User: The target is a bacterial DUF2007 domain-containing protein.

Target sequence: MALKQVYKAENELMANTIKDLLESNGIPALVHSFQIPAYDGIAQVMRPVWGEVLVEEENLNAAQELIQGFLSGEPGNEPEADNFEEDGNR

Starting minibinder: HNYSIPELRELIREYKRTIRHIRNSIMPLKANLGSAHNRRTLRLMQRIQRKGLRALRRFQRQLAALQ

A model of the two together, with the target as the first chain:
Amino acid sequence: MALKQVYKAENELMANTIKDLLESNGIPALVHSFQIPAYDGIAQVMRPVWGEVLVEEENLNAAQELIQGFLSGEPGNEPEADNFEEDGNR
Amino acid sequence: HNYSIPELRELIREYKRTIRHIRNSIMPLKANLGSAHNRRTLRLMQRIQRKGLRALRRFQRQLAALQ
Repeated sequence: MALKQVYKAENELMANTIKDLLESNGIPALVHSFQIPAYDGIAQVMRPVWGEVLVEEENLNAAQELIQGFLSGEPGNEPEADNFEEDGNR
Repeated sequence: HNYSIPELRELIREYKRTIRHIRNSIMPLKANLGSAHNRRTLRLMQRIQRKGLRALRRFQRQLAALQ
């Protein structure tokens, strides 16, 4: 079983959303959280990535296309309102 | 779990962005409910949207309590 990372998720909600998207289209997906307790007594200040979504290698391209379509279905950010779409993903 | 003020602000921003993606995916599904696939996907997206909104409200309350 060759699992490949198809998405790095900044938060748990996005990871689970991507998993549900893929599975609703017949692609089994696994969510793997990177979150760990405090490292050597040093409290975490910021987390760069919450976790990842994995699929079997044979499904990687199909999964990538579904994810790109999902993310592209969010048309451009509304620039000044609290719209929360950055220009990073159009 | 206990988040700092900067962490809560970033989580709130990230969750709002993710919830907006979900909302945008829901709109075309609602416009095309003849498809059994679309009806199934809509239910899944609405469920996770509700979970996302609940989490967002929790973070917002936590932030307000620290200010």

Advisor: All structures and binding effects here are computational predictions, with no experimental measurements behind them.

User: What happens with G to Q at position 52 of the binder?

Advisor: Predicted affinity decreases sharply. G52, in the binder's second helix, just grazes target L13, and the glutamine variant cannot be placed reliably. Glycine has no side chain, so it may leave room that L13 needs. The starting sequence remains the working design.

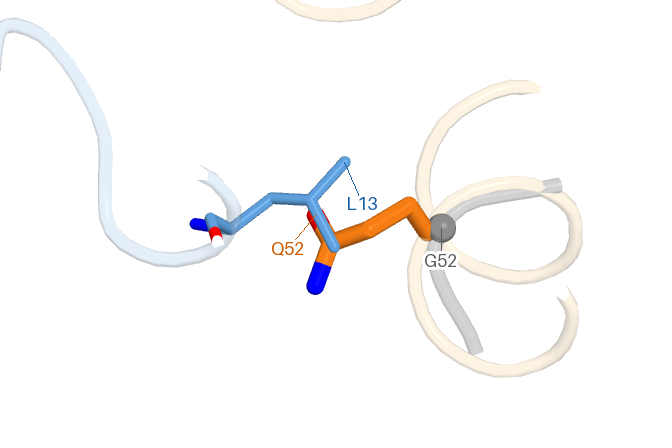
G to Q at position 52, overlaid on the earlier pose near target L13, with the old residue gray, the new orange and target residues blue. These views use one predicted model apiece and draw its polar contacts as dashes; the text goes by what most predictions agree on, which may be fewer bonds.

User: How about L to V at position 11 with R to E at position 20?

Advisor: The calculation disfavors this first-helix pair, so it is dropped. Binder L11 only brushes target R47, whereas R20 forms salt bridges with target E74 and E78 and hydrogen-bonds to the N83 backbone. Neither replacement holds a contact, the pose shifts, and binder K16 leaves target F84. Charge repulsion is plausible, though the substitutions are not separated.

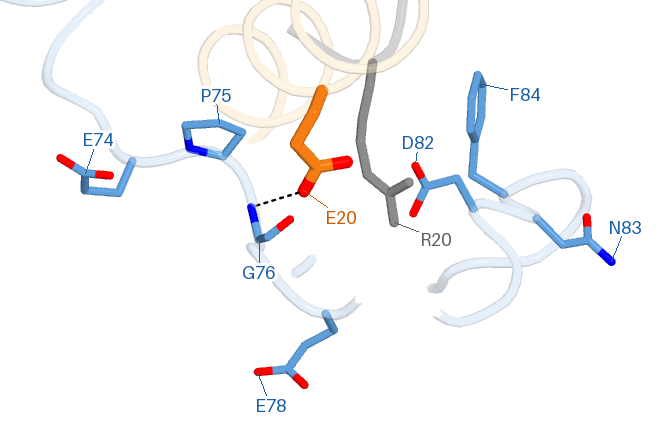
R to E at position 20, with target residues including E74, E78 and N83.

User: And S to L at position 25?

Advisor: It is strongly disfavored and is set aside. Binder S25, on the first helix, rests against target F70. With leucine no dependable pose emerges, so the contacts cannot say why it fares poorly.

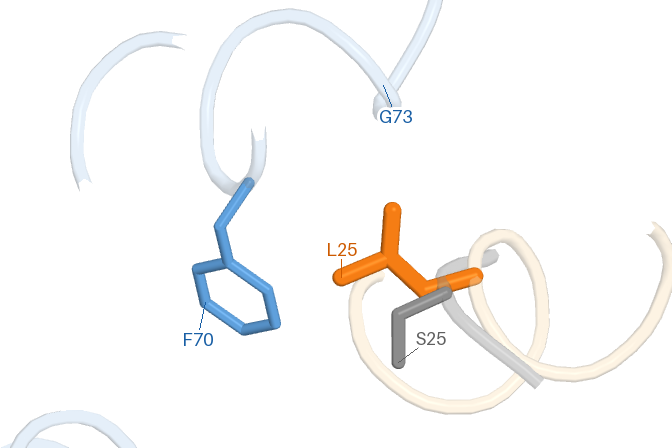
S to L at position 25, overlaid on the earlier pose beside target F70 and G73.

User: What does G to W at position 52 do?

Advisor: Predicted affinity decreases steeply, and glycine stays. The light touch on target L13 gives way to an uncertain binding arrangement. As with glutamine, I infer too little space for the side chain.

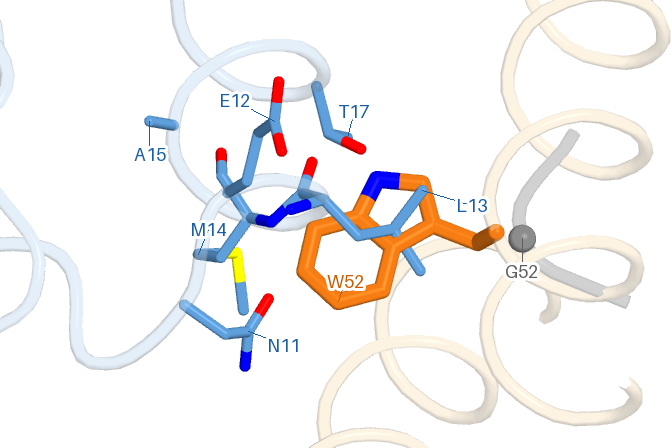
G to W at position 52, overlaid on the earlier pose near target L13, T17 and their neighbors.

User: This step combines R to K at position 13 with R to E at position 20. How does it fare?

Advisor: The pair is heavily disfavored and is not kept. Binder position 13 has no stable contact with either residue, while E20 again forfeits the salt bridges to target E74 and E78. Both steps containing E20 lose ground, suggesting that an acid suits this acidic patch poorly, but the contacts do not explain why this loss is larger.

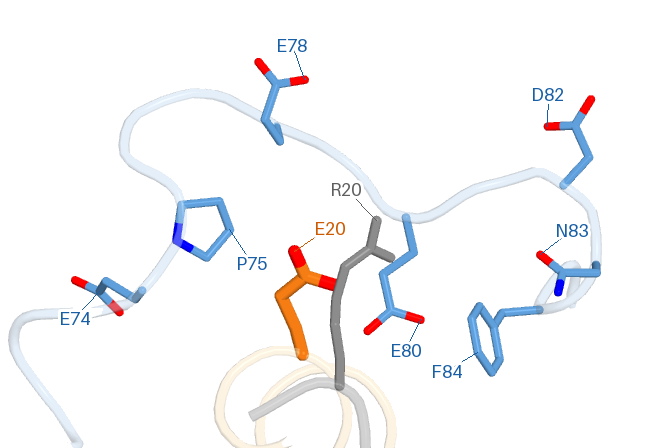
R to E at position 20, with target residues including E74, E78 and D82.

User: What about Y to D at position 15?

Advisor: A large decrease in predicted affinity follows, so tyrosine stays. Binder Y15, on the first helix, lies against target N11 and L13, and the aspartate variant has no trustworthy pose. A short, charged side chain probably cannot replace a ring covering leucine.

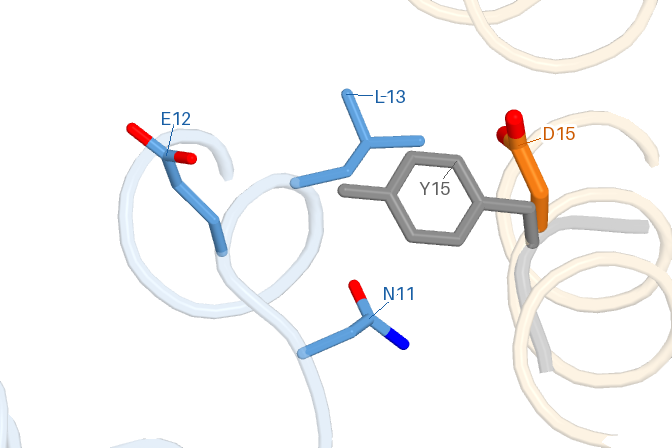
Y to D at position 15, overlaid on the earlier pose by target N11, E12 and L13.

User: And P to R at position 28?

Advisor: Predicted affinity increases, and this becomes the working design. Binder P28 has no lasting contact, while arginine lightly reaches target G69, F70, G73 and E74. The pose shifts, bringing binder L44 against target D20. Removing proline may relieve the first helix, and a positive charge may suit the end of the target's helix near E74.

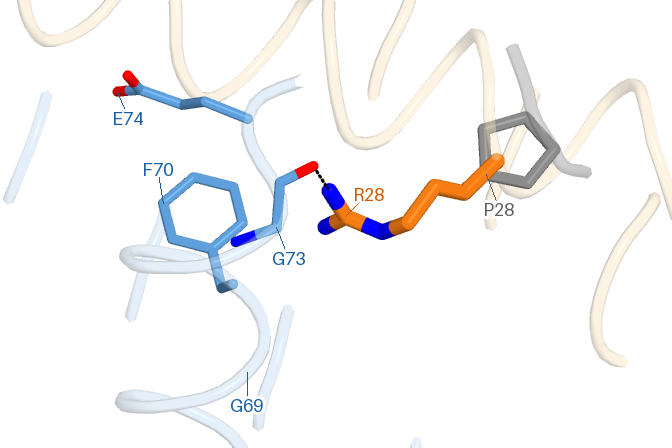
P to R at position 28, with target G69, F70, G73 and E74.

User: On that background, what does G to F at position 52 give?

Advisor: The calculation strongly disfavors it, leaving the working design unchanged. Where glycine skims target L13, phenylalanine yields no reliable pose. Polar and aromatic replacements fare alike, which points to size as the likely problem.

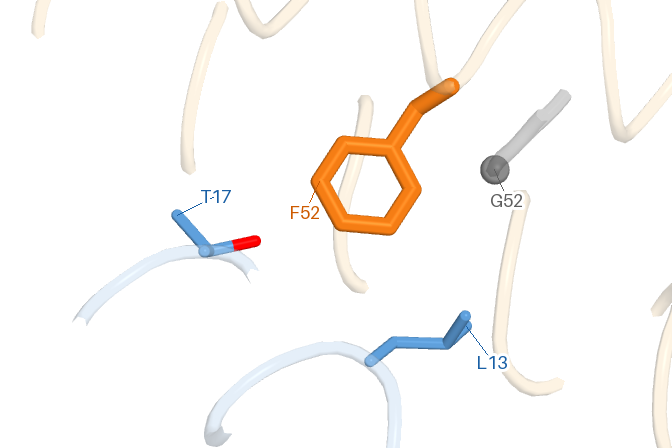
G to F at position 52, with target L13 and T17.

User: How about Y to W at position 15 with I to A at position 22?

Advisor: Predicted affinity decreases greatly, and neither is kept. Binder Y15 contacts target N11 and L13, and binder I22 contacts target L13 and T17, but the variant's placement is uncertain. Tryptophan could crowd this surface or alanine could leave a gap, and this step cannot distinguish the two.

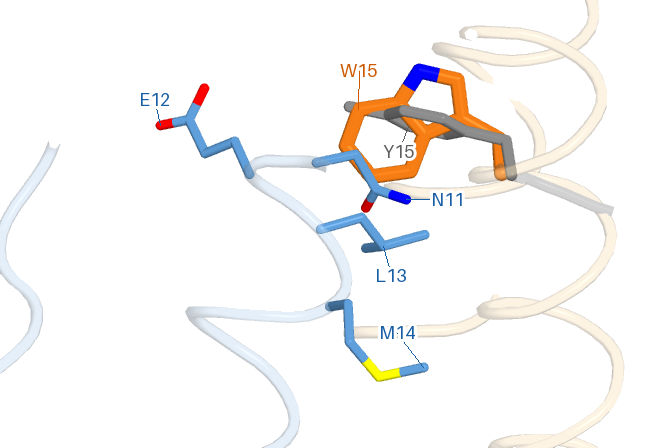
Y to W at position 15, overlaid on the earlier pose near target N11 through M14.

User: What happens with Y to S at position 15?

Advisor: Serine is disfavored by a wide margin and is discarded. No convincing pose replaces the one with tyrosine against target N11 and L13. A hydroxyl without the ring is apparently insufficient.

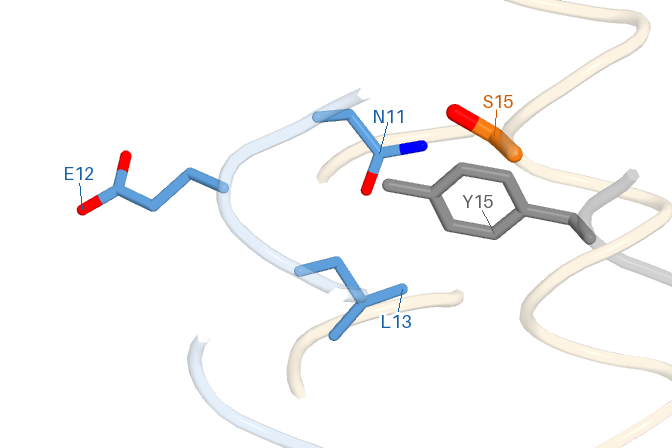
Y to S at position 15, with target N11, E12 and L13.

User: And Y to N at position 15?

Advisor: Predicted affinity decreases sharply, so Y15 remains. Asparagine only grazes target N11 and L13, where tyrosine sits snugly. Binder E14 gains contact with target N11, but that seems not to compensate for the lost ring.

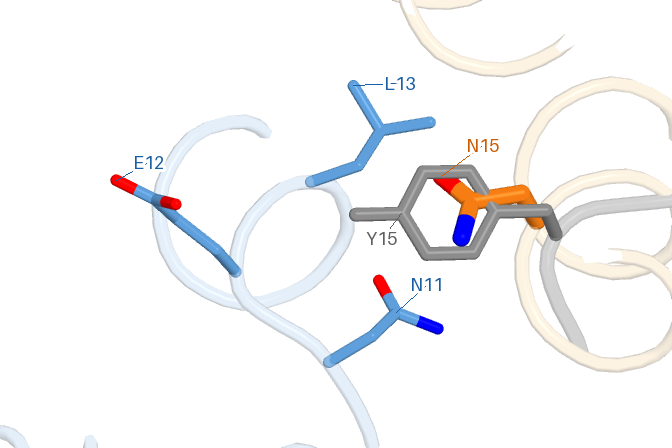
Y to N at position 15, with target N11, E12 and L13.

User: What comes of R to M at position 20 with K to I at position 30?

Advisor: Predicted affinity is essentially unchanged, and the pair is not adopted. Neither binder position holds a steady contact before or after. R20 already lacks its earlier salt bridges in this working design, which may be why a neutral replacement is tolerated.

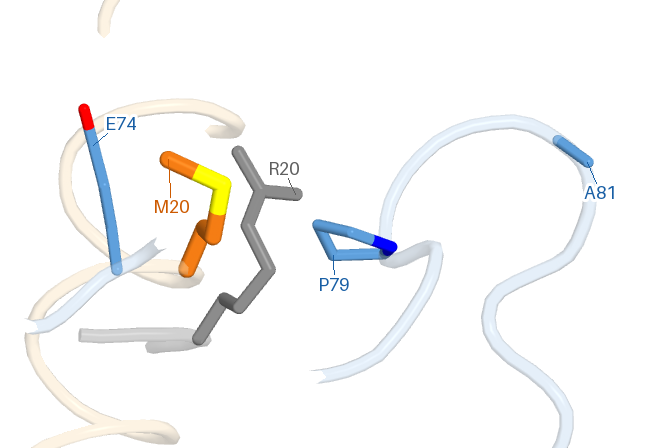
R to M at position 20, with target E74, P79 and A81.

User: How does Y to F at position 15 fare?

Advisor: It is strongly disfavored by the calculation, and tyrosine is retained. Phenylalanine still lies against target N11 and L13, although binder L44 loses target D20. The hydroxyl seems to matter along with the ring, but the contacts do not show how.

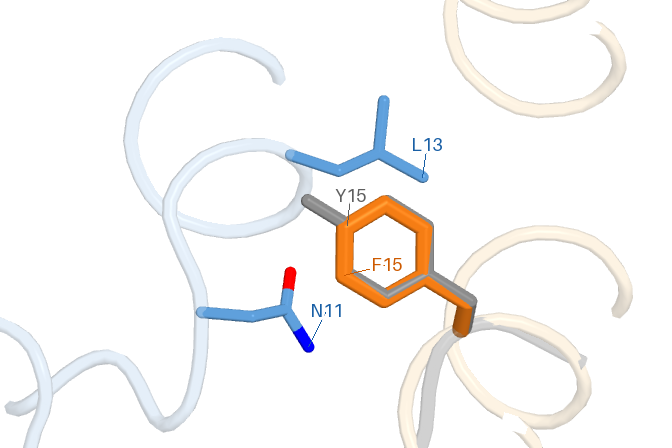
Y to F at position 15 near target N11 and L13, with the old binder overlaid on the new pose.

User: What about E to R at position 10?

Advisor: The calculation favors it, and R10 joins the working design. The binder's glutamate, in the first helix, has no stable partner, whereas arginine lightly touches target E10 and Q44. With such slight contact, a better charge match to the acidic target is the likely benefit.

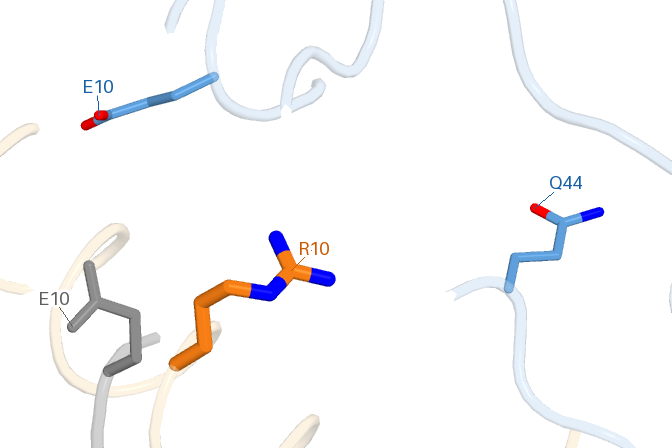
E to R at position 10 of the binder, with target E10 and Q44.

User: And E to S at position 14?

Advisor: Predicted affinity increases, so S14 is carried forward. Binder E14 presses a negative charge close to target E10. Serine removes that charge and forms hydrogen bonds with target N11, one involving backbone, plausibly trading repulsion for a polar fit. Meanwhile, binder I48 gains target D20 and loses L13 and N16, and binder I19 also leaves target L13.

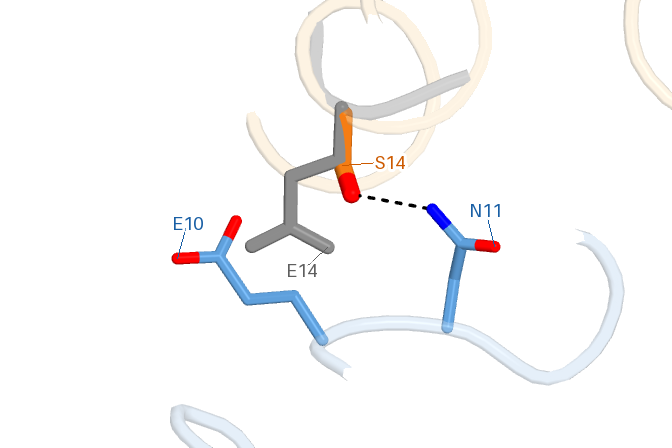
E to S at position 14 near target E10 and N11, with the old binder overlaid on the new pose.

User: This step pairs E to T at position 7 with H to Y at position 37. What results?

Advisor: Predicted affinity decreases greatly, and both are dropped. Binder E7 brushes target Q44, while threonine has no persistent contact. Binder H37, on the second helix, hydrogen-bonds to target N25, but tyrosine instead grazes target N11 and E12 in a different pose. Losing that bond may contribute, though neither substitution is tested alone.

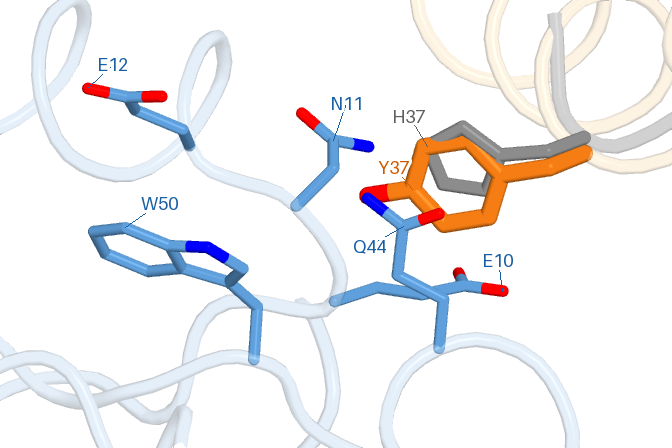
H to Y at position 37 near target N11 and E12, with the old binder overlaid on the new pose.

User: What about H to V at position 21 with S to F at position 25?

Advisor: The pair is favored and enters the working design. Binder V21 keeps histidine's contacts with target M14, F70 and L71, giving up E74, while F25 keeps target F70 and adds L21. As the pose shifts, binder I19 meets target F84 and binder H37 loses its packing against target N25. Nonpolar side chains plausibly suit this hydrophobic patch, but neither earns separate credit. Since leucine alone at position 25 is disfavored, shape or the accompanying valine may matter.

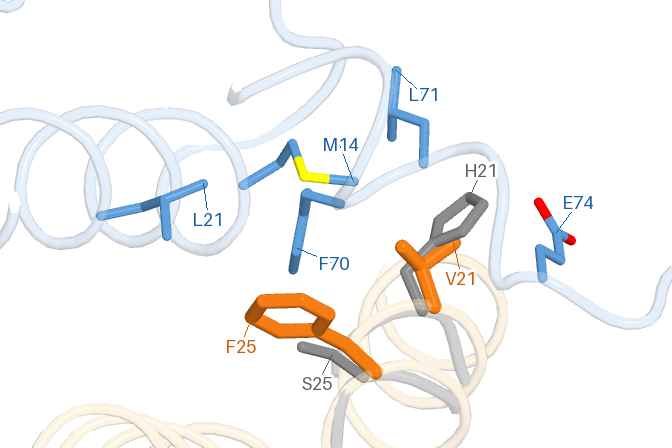
H to V at position 21 and S to F at position 25 near target M14, L21, F70 and L71, with the old binder overlaid on the new pose.

User: And M to F at position 45?

Advisor: Predicted affinity stays about level, so methionine remains. Binder M45, on the second helix, sits against target T17 and L21. Phenylalanine keeps both and adds target F70, but the pose shifts and binder I22 loses that same residue, so the changes may cancel.

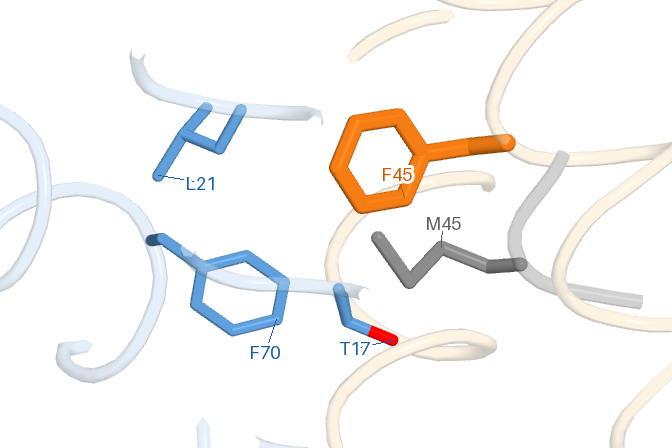
M to F at position 45, with target T17, L21 and F70.

User: Which design ranks highest overall, and what does this target want from a binder?

Advisor: The design carrying R10, S14, V21, F25 and R28 ranks highest, with predicted affinity far above the start and a confidently modelled interface.

Its sequence: HNYSIPELRRLIRSYKRTIRVIRNFIMRLKANLGSAHNRRTLRLMQRIQRKGLRALRRFQRQLAALQ

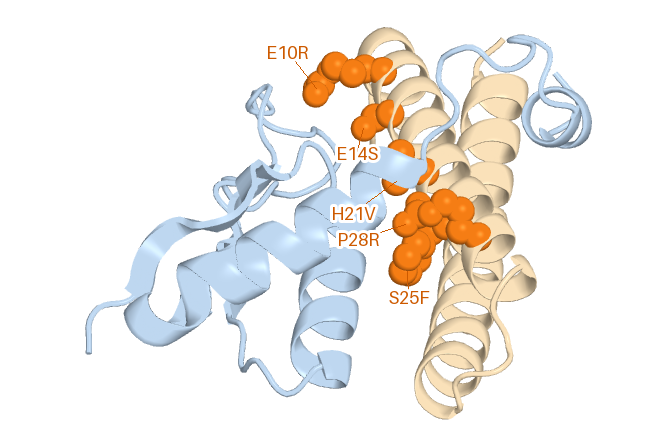
The whole final complex, with the target pale blue, the binder pale orange and side chains that differ from the start as orange spheres.

The predictions favor a largely nonpolar center. Binder V21 and F25, favored as a pair, join I22 and M45 in covering target L13, M14, T17, L21, F70 and L71. Beside them, position 15 calls for tyrosine against target N11 and L13, while small polar residues, binder S14 and T18, hydrogen-bond to N11. Glycine is preferred at binder position 52 over every larger residue tried.

Around the edge, the calculations favor arginine at binder position 10, which ends up against target M46, and at position 28, which bonds to the backbone of target G69. Binder R17 and R57 form salt bridges with target E10 and D87, and binder H37 bonds to target N25, though their individual contributions are untested.

The predictions argue against acidic residues near target E10 and probably near E74, bulk at binder position 52, and replacing binder Y15, even with phenylalanine. Added hydrophobicity appears to help only where its shape fits the surrounding residues.